# Designing a minibinder for 2-phosphosulfolactate phosphatase

Target, 2-phosphosulfolactate phosphatase from Actinomycetes: MQQAGYQVRFGFGVEGLRACASDADIIIWVDALPTPTPTPMPTPTMIDDRFAHLVSAAPALATLISANLPTSRVAAQWVLDHQTNVNRRLAIAVIAASPVYAVDDFLAAGSVIDALSELGLDATSPEAAAAEAAYRGLKNAVAHVMSASVAGREIAPERARLRVDTDATVADVVVIRDVRS

Starting binder: HRFRFRRFADLAEDDDDDGDDERERLKRLIRFFRALIKYLDKEPDTAYNRVMKLVLRDMIEFVRDLLEELQ

Folding the sequences together gives this model.
Amino acid sequence: MQQAGYQVRFGFGVEGLRACASDADIIIWVDALPTPTPTPMPTPTMIDDRFAHLVSAAPALATLISANLPTSRVAAQWVLDHQTNVNRRLAIAVIAASPVYAVDDFLAAGSVIDALSELGLDATSPEAAAAEAAYRGLKNAVAHVMSASVAGREIAPERARLRVDTDATVADVVVIRDVRS
Amino acid sequence: HRFRFRRFADLAEDDDDDGDDERERLKRLIRFFRALIKYLDKEPDTAYNRVMKLVLRDMIEFVRDLLEELQ
């Protein structure tokens, strides 16, 4: 298993899960992109299908949450609160949901990792540090980066304006599965 | 056992050259990504390592394109 000596780990997609998250206590699934098909407001079936693959691939004992760029700080706070509640050091895997190159998902994962580091959860693997560095290096240009990516793909024009939401609270964190172990 | 890359990330964050030139920050980021690829090249050729290197190469090209737009 990759990155086993680090508290905060990073990978892409299911390959990242298999490589670095087999003994993770918490998996943060970072999905900054909408589904590829244009649909009405997200339905339980669409969300369930996406998370069903994650739930199936993830270790049975891992707590699973979802985050994105706006919720990155409150997702990190949720993780710290969870670690405090269970009163032991937790292994955390931050997984960019797309298995394909996605600048958006890499930057959003970097924002989550940056927020974890600010809270003192900062024993990052080299892979996690790369995502964190990408976010820190590009955060002032995020709107420009997202516009270039969106124009090439026409996926989510509104995402070009994404930023950390300072009004979000831990109640806004999507908890897919909560496992106390 | 494993070389820690935290100090590379800290250097990329310092912005300690010639007055916080965004171009220099982006160049340091490319150097960090290249260093990680070089490190992974010396690791076993696993599917995980191949995917990670592919994404890092794509990130380097993206940052290069951004650098060109800043000129």
């Amino acid at each position: 298993m990759q990155q086993a000596g680090y508290q905060v780990r990073f990978g892409f997609g299911v390959e990242g899960l298999r490589a670095c998250a087999s003994d993770a206590d918490i998996i943060i699934w970072v999905d900054a992109l909408p589904t590829p098909t244009p649909t009405p407001m997200p339905t339980p079936t669409m969300i369930d299908d996406r998370f069903a693959h994650l739930v199936s691939a993830a270790p049975a004992l891992a707590t699973l949450i979802s985050a994105n760029l706006p919720t990155s700080r409150v997702a990190a706070q949720w993780v710290l609160d969870h670690q405090t509640n269970v009163n032991r050091r937790l292994a955390i895997a931050v997984i960019a949901a797309s298995p394909v190159y996605a600048v958006d998902d890499f930057l959003a994962a970097g924002s989550v990792i940056d927020a974890l580091s600010e809270l003192g959860l900062d024993a990052t693997s080299p892979e996690a540090a790369a995502a964190e560095a990408a976010y820190r290096g590009l955060k002032n240009a995020v709107a420009h980066v997202m516009s270039a990516s969106v124009a090439g793909r026409e996926i989510a024009p509104e995402r070009a304006r994404l930023r950390v939401d300072t009004d979000a609270t831990v109640a806004d964190v999507v908890v897919i599965r909560d496992v106390r172990s | 056992h494993r070389f820690r890359f935290r100090r590379f990330a800290d250097l990329a964050e310092d912005d300690d050259d010639d007055g916080d030139d965004e171009r220099e920050r982006l160049k340091r980021l490319i150097r960090f990504f290249r260093a990680l690829i070089k490190y992974l090249d010396k690791e076993p050729d696993t599917a995980y390592n191949r995917v990670m290197k592919l994404v890092l190469r794509d990130m380097i090209e993206f940052v290069r394109d951004l650098l060109e737009e800043l000129q």

All structures and outcomes here are computed predictions, not measurements.

## 1. R4Q and R6A

How does binding shift, if at all, with R4Q and R6A?

Predicted binding holds level, so the starting design remains the template, the best design so far. In the binder's first helix, Arg4 rests on target Tyr6, while Arg6 forms a salt bridge and a backbone hydrogen bond with target Asp122. Neither replacement keeps a steady contact. The binder repositions and brings its Phe8 against target Ala133, Arg136 and Gly137, which may compensate.

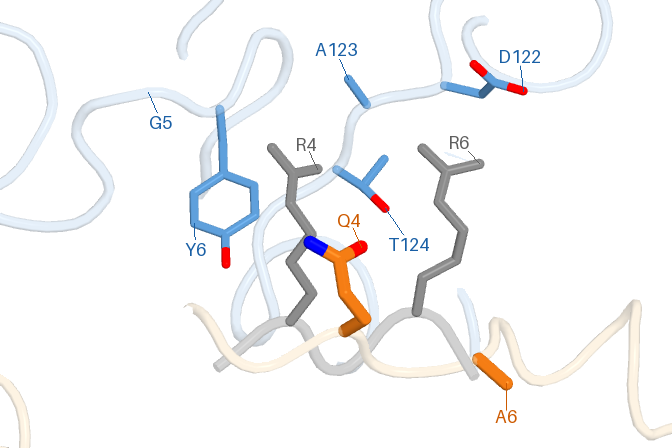
R4Q and R6A near target Tyr6 and Asp122, with old side chains gray, new ones orange and target residues blue. Here and below, any dashes link polar atoms that lie close in one sampled model; the text goes by what most predictions agree on, which may be fewer bonds.

## 2. A9V and E22L

Are A9V and E22L good or bad news for binding?

Good news, by prediction, and this variant becomes the template. In helix 1, Ala9 only grazes target Ala129, whereas valine packs against Ala129 and Glu132. In helix 2, Glu22 hardly reaches target Ala141, whereas leucine lies against Ala141 and His144. The pose also moves. Both substitutions plausibly bury more nonpolar surface, though their contributions cannot be separated.

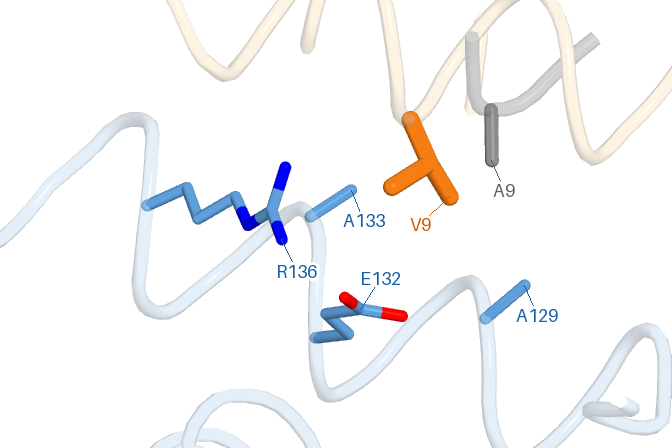
A9V beside target Ala129, Glu132, Ala133 and Arg136.

## 3. A12F and E69D

Do A12F and E69D make a better or a worse binder?

A worse one, as modelled, and the template stays. In helix 1, phenylalanine trades Ala12's contact with target Ala133 for Arg136 and Gly137, and binder Asp14 gains a salt bridge to target Lys139. In helix 3, Glu69 lies against target Val145 and Ala151, but the shorter aspartate holds neither. That lost reach may outweigh the gains.

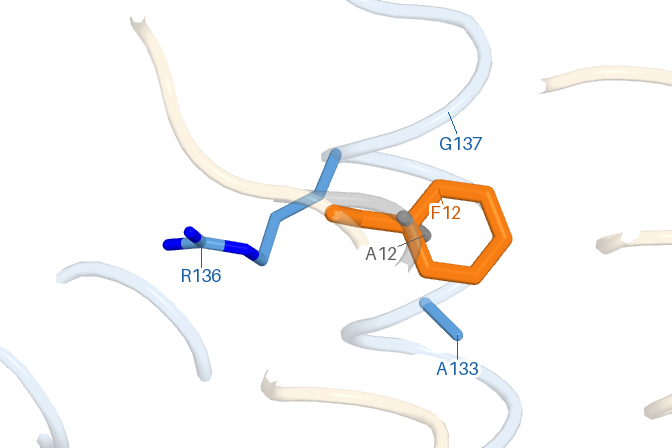
A12F with target Ala133, Arg136 and Gly137.

## 4. F5L and R25L

Do F5L and R25L give the target a stronger partner than the template?

No, a far weaker one is predicted, and both are dropped. Phe5 in helix 1 covers target Pro126, while leucine only brushes Ala129. In helix 2, Leu25 sits closer against target Gly137 than arginine does. The binder shifts, and its Phe33 loses target Phe106. The rearrangement may matter more than either local change.

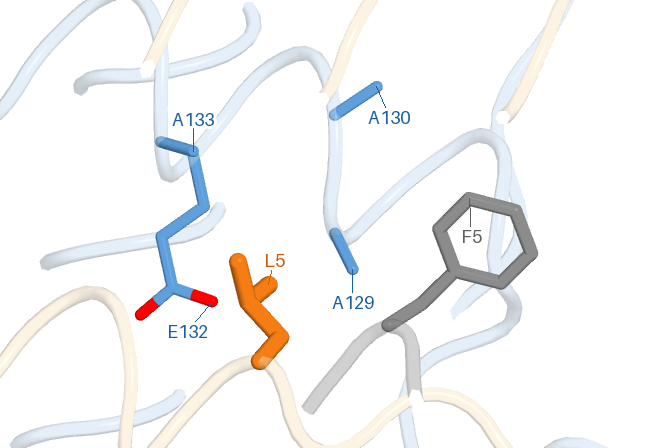
F5L near target Ala129, Glu132 and Ala133, with the old binder laid onto the new pose.

## 5. F5L and L66F

What is the effect of F5L together with L66F?

Unfavourable: predicted binding suffers, and the template is kept. This time Leu5 retains target Pro126 and adds Ala129. In helix 3, Leu66 nestles among target Val142, Val145 and Ile155, but phenylalanine contacts only Ala141. The rigid ring may fit that nonpolar patch poorly, making it the likelier cause.

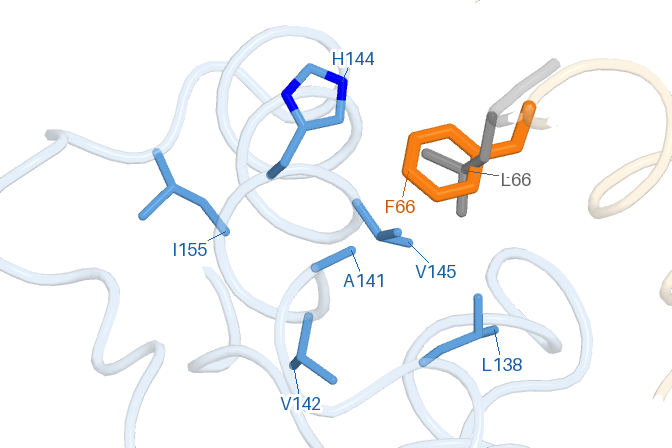
L66F among target Ala141, Val142, Val145 and Ile155.

## 6. R2N and Y48H

Compared with the template, do R2N and Y48H improve binding?

Yes, computed binding improves, and both are carried forward. In helix 1, Arg2 leans on target Tyr6, whereas asparagine hydrogen-bonds to it and touches Pro126. In helix 3, His48 keeps tyrosine's packing on target Gly11, Gly16 and Ala19, gives up Gln2 and adds Glu15. Hydrogen bonds to target Gln3 and the Phe10 backbone give way to one with the Phe12 backbone. The smaller polar ring may suit this glycine-lined surface, though Asn2 could also account for the gain.

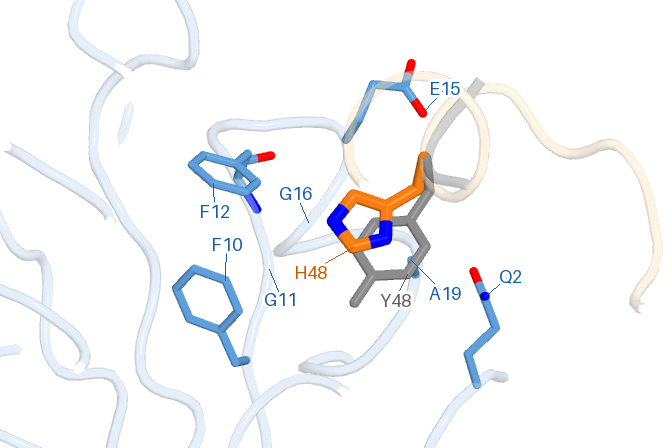
Y48H with target Phe10, Gly11, Phe12, Glu15, Gly16 and Ala19.

## 7. R6K and D17E

Does binding shift with R6K and D17E?

Not appreciably in the prediction, so the template stands. Binder Arg6 now pairs with target Glu132 but also sits near the like-charged Arg136. Lysine contacts neither, so a lost attraction and a relieved repulsion may cancel. Binder position 17, in a loop, has no lasting target contact with either acidic side chain.

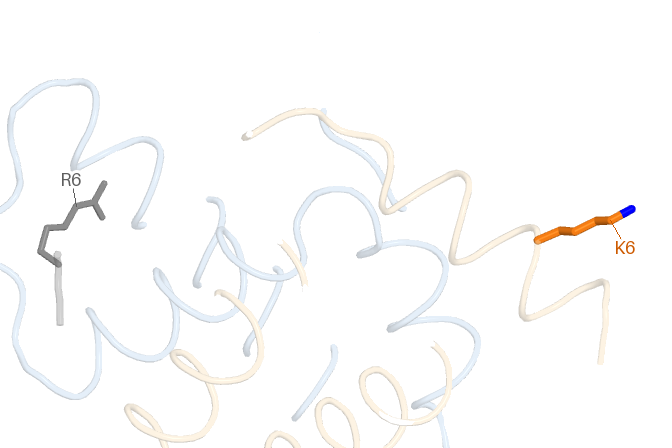
R6K, with the old binder laid onto the new pose and no target residue close enough to draw.

## 8. R6Q and M59S

Are R6Q and M59S good or bad news?

Bad news for modelled binding, and neither is kept. Gln6 loses the salt bridge to target Glu132, and binder Val9 leaves Glu132 and Arg136. In helix 3, Met59 spans target Val103 and Phe106, while serine touches only Phe106. Since earlier variants tolerate losing Arg6, the small, polar serine is the stronger suspect at this hydrophobic site.

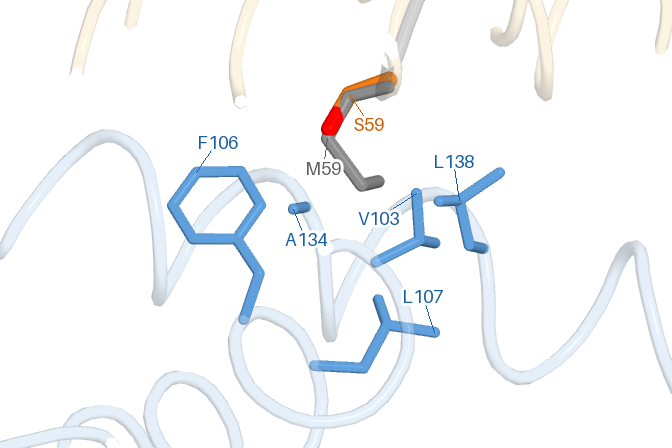
M59S facing target Val103 and Phe106.

## 9. L29F and L36A

Is the binder better or worse with L29F and L36A?

It is predicted to be worse, leaving the template unchanged. Both sit in helix 2. Phenylalanine keeps Leu29's contacts with target Ala133 and Leu138 but swaps Ala134 for Gly137, and alanine loses Leu36's hold on target Pro126. The pose moves, separating binder Phe32 from target Ala129. Adding bulk at one site while removing it at another may unseat the helix.

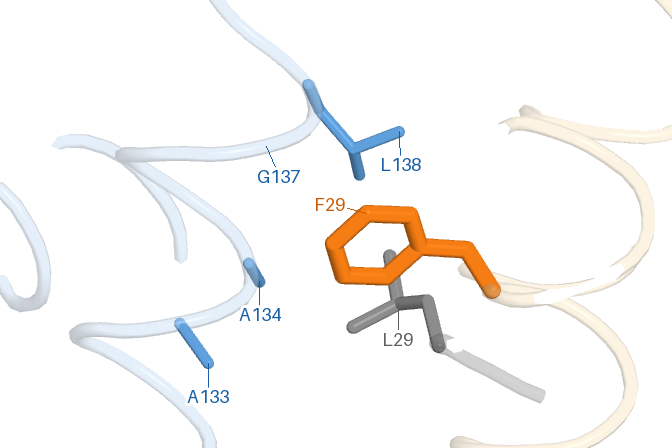
L29F against target Ala133, Ala134, Gly137 and Leu138.

## 10. M59T and L66V

Does the target gain a stronger partner from M59T and L66V?

Yes, a stronger one is expected, and it becomes the template. Thr59 gives up target Val103 but keeps Phe106. Leu66, by now only skimming target Leu138, becomes a valine seated on Ala141. Binder Leu56 also gains target Phe106, and binder Glu69 meets target Val145 and Ala151. Compact side chains may let helix 3 settle closer. Serine at 59 also touches only Phe106, so the difference could lie in threonine's extra methyl group or in the accompanying substitutions.

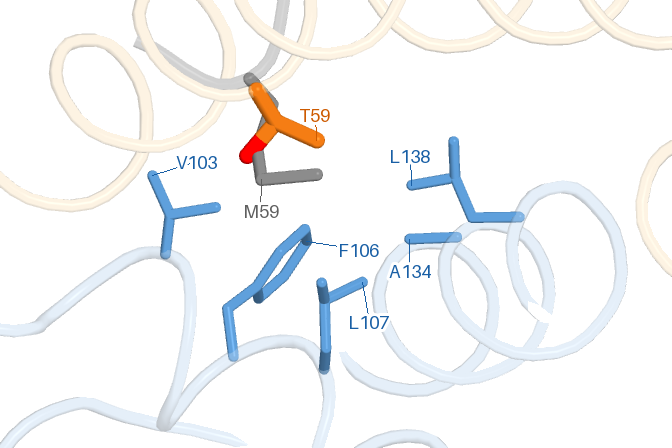
M59T facing target Val103 and Phe106.

## 11. N2P and L56F

How do N2P and L56F affect binding?

Unfavourably, as computed, so both are discarded. Binder position 2 only grazes target Tyr6 as either asparagine or proline. In helix 3, Phe56 keeps leucine's contact with target Phe106 and adds Ala130, while binder Phe32 loses Ala130. Other contacts are gained, so the contacts offer no clear explanation for the decline.

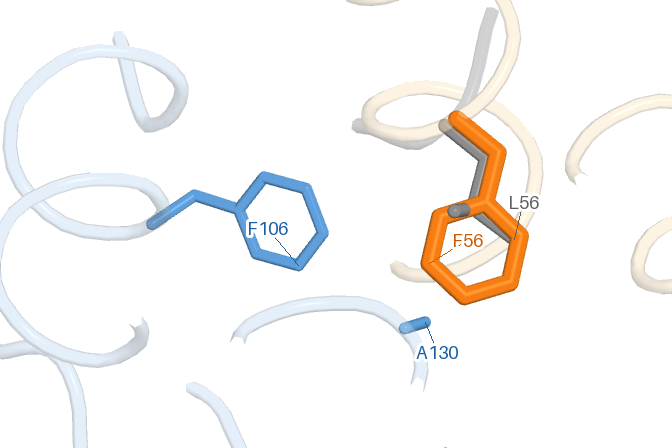
L56F beside target Phe106 and Ala130.

## 12. F5L and E13K

Does the variant with F5L and E13K improve on the template?

No, predicted binding is on a par, and the template stays. Leu5 covers target Pro126 as phenylalanine does, suggesting that the ring is not essential. Further along helix 1, Glu13 lies against target Arg136, whereas lysine forms a salt bridge with Glu132. With both charges nearby on the target, either side chain can apparently find a partner.

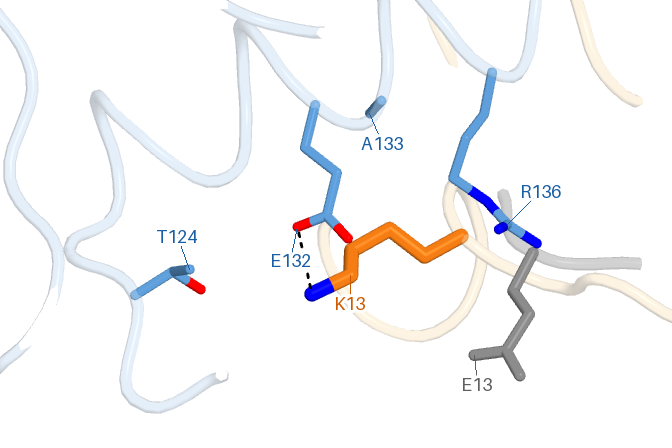
E13K near target Glu132 and Arg136, with the old binder laid onto the new pose.

## 13. A12R and F62L

Which way, if any, do A12R and F62L move binding?

Neither way in the model, and they are not adopted. Arg12 leaves alanine's contact with target Ala133 to lie against Arg136, where like charges may offset the packing. In helix 3, Leu62 keeps phenylalanine's contact with target Leu138 and exchanges Val142 for Arg159, perhaps an even trade.

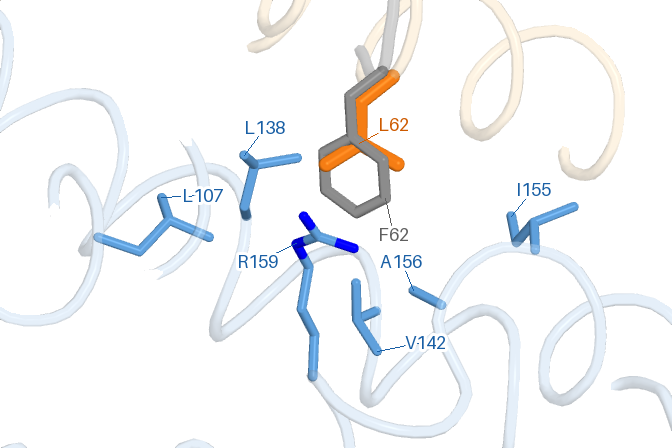
F62L with target Leu138, Val142 and Arg159.

## 14. L29H and F33I

Are L29H and F33I good or bad news for the binder?

Very bad news in the prediction, and the template is retained. Its Leu29 and Phe33, in helix 2, cover target Ala130, Ala133 and Ala134. The variant cannot be placed reliably on the target, so its contacts are unknown. A polar ring beside a smaller, branched side chain may cover these alanines poorly, but neither can be blamed alone.

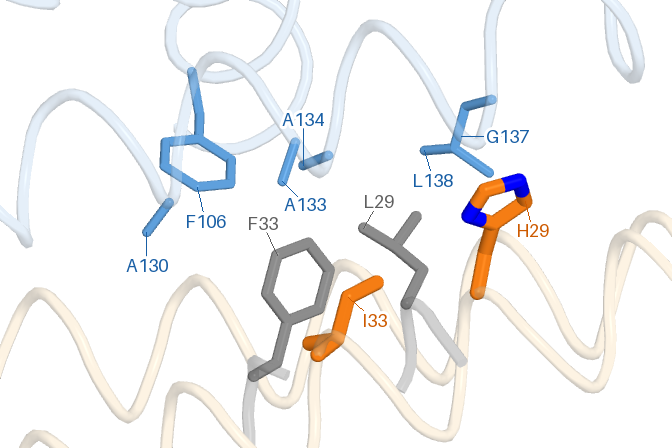
L29H and F33I with target Ala130, Ala133 and Ala134.

## 15. N2S and L22Y

Do N2S and L22Y yield a better or a worse binder?

Neither: it is predicted to stay comparable, and the template stands. Ser2 loses asparagine's faint contact with target Tyr6. Leu22 rests on target Asn140, Ala141 and His144, while tyrosine instead hydrogen-bonds to the Gly137 backbone. Binder Glu69 also loses its packing. The new bond may compensate, though the contacts do not fully explain the tie.

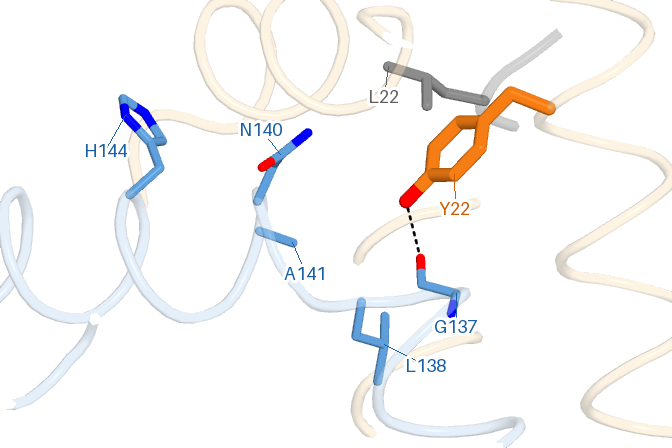
L22Y near target Gly137, Asn140, Ala141 and His144.

## 16. L26A and E69D

Do L26A and E69D offer the target a stronger partner?

No, a much weaker one by computation, and both are dropped. In helix 2, alanine loses Leu26's contacts with target Leu138 and Ala141. Asp69 loses glutamate's contacts with target Val145, Ala151 and Ile155. The pose shifts, pulling binder Leu22 and Leu70 off target His144. Shortening both side chains probably loosens this whole end of the interface.

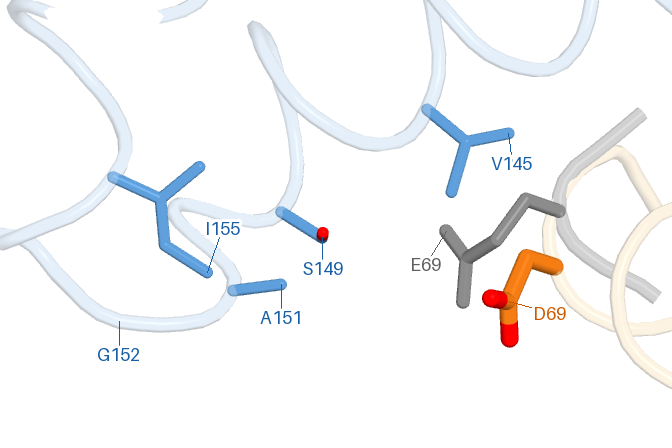
E69D opposite target Val145, Ala151 and Ile155.

## 17. E13Q and L29E

What effect do E13Q and L29E have on binding?

A neutral one: predicted binding is about the same, and the template stays. Gln13 lets go of target Arg136. Glu29 keeps leucine's contact with target Ala133 but loses Ala134, and the binder shifts. Glutamate's flexible chain may supply some packing while keeping its charge exposed. This tolerance also points to F33I, or histidine's shape, as a possible cause of the decline in variant 14.

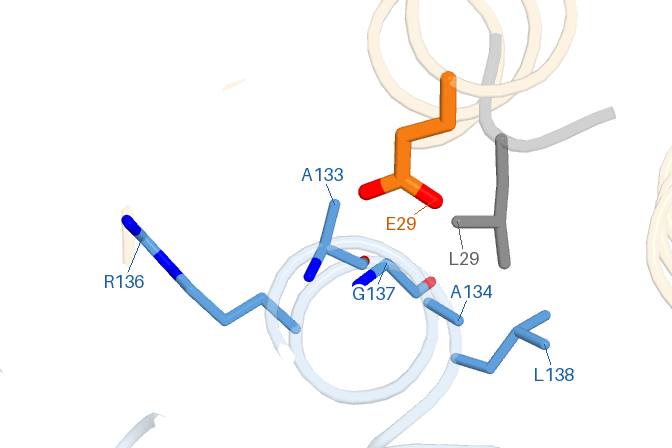
L29E beside target Ala133 and Ala134.

## What does this target want from a binder?

The best design is variant 10, which carries R2N, A9V, E22L, Y48H, M59T and L66V. It has a confidently modelled interface and is predicted to bind far better than the starting design.

Its sequence: HNFRFRRFVDLAEDDDDDGDDLRERLKRLIRFFRALIKYLDKEPDTAHNRVMKLVLRDTIEFVRDVLEELQ

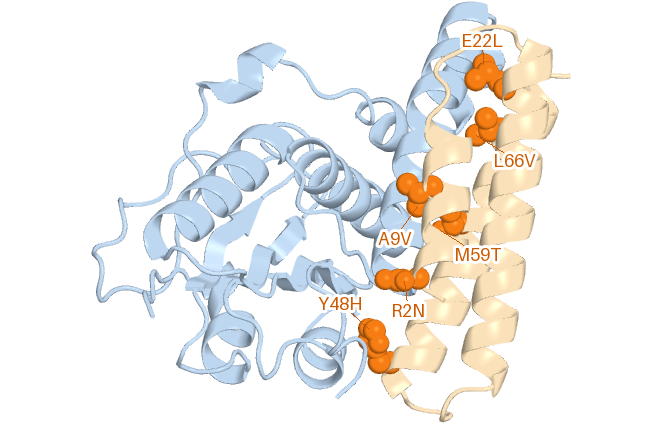
The final complex, with the target pale blue, the binder pale orange and side chains that differ from the start as orange spheres.

The predictions favour nonpolar coverage of the target's alanine-rich helical surface from Pro126 to Val145. Binder Phe5 and Leu36 cover Pro126, while Val9, Ala12, Leu29, Phe32 and Phe33 lie over the target's alanines 129, 130, 133 and 134. Binder Leu22, Leu26, Phe62, Val63, Val66 and Leu70 continue the coverage from target Leu138 to Val145.

Along helix 3, they favour a small hydrogen-bonding ring at 48 against the target's Phe12 backbone, and aliphatic side chains at 51, 52, 55 and 56 around target Phe12 and Phe106. Compact threonine at 59 and valine at 66 do well together, and glutamate at 69 has the length to reach target Val145, Ala151 and Ile155.

The charged contacts of helix 1 appear negotiable, and some variants tolerate leucine at 5 or 62, tyrosine at 22 or glutamate at 29. The predictions disfavour variants that shorten binder positions 26, 36 or 69, put serine at 59, replace Phe33, or place rings at 29, 56 or 66. Because substitutions come in pairs, each of these cautions is an inference.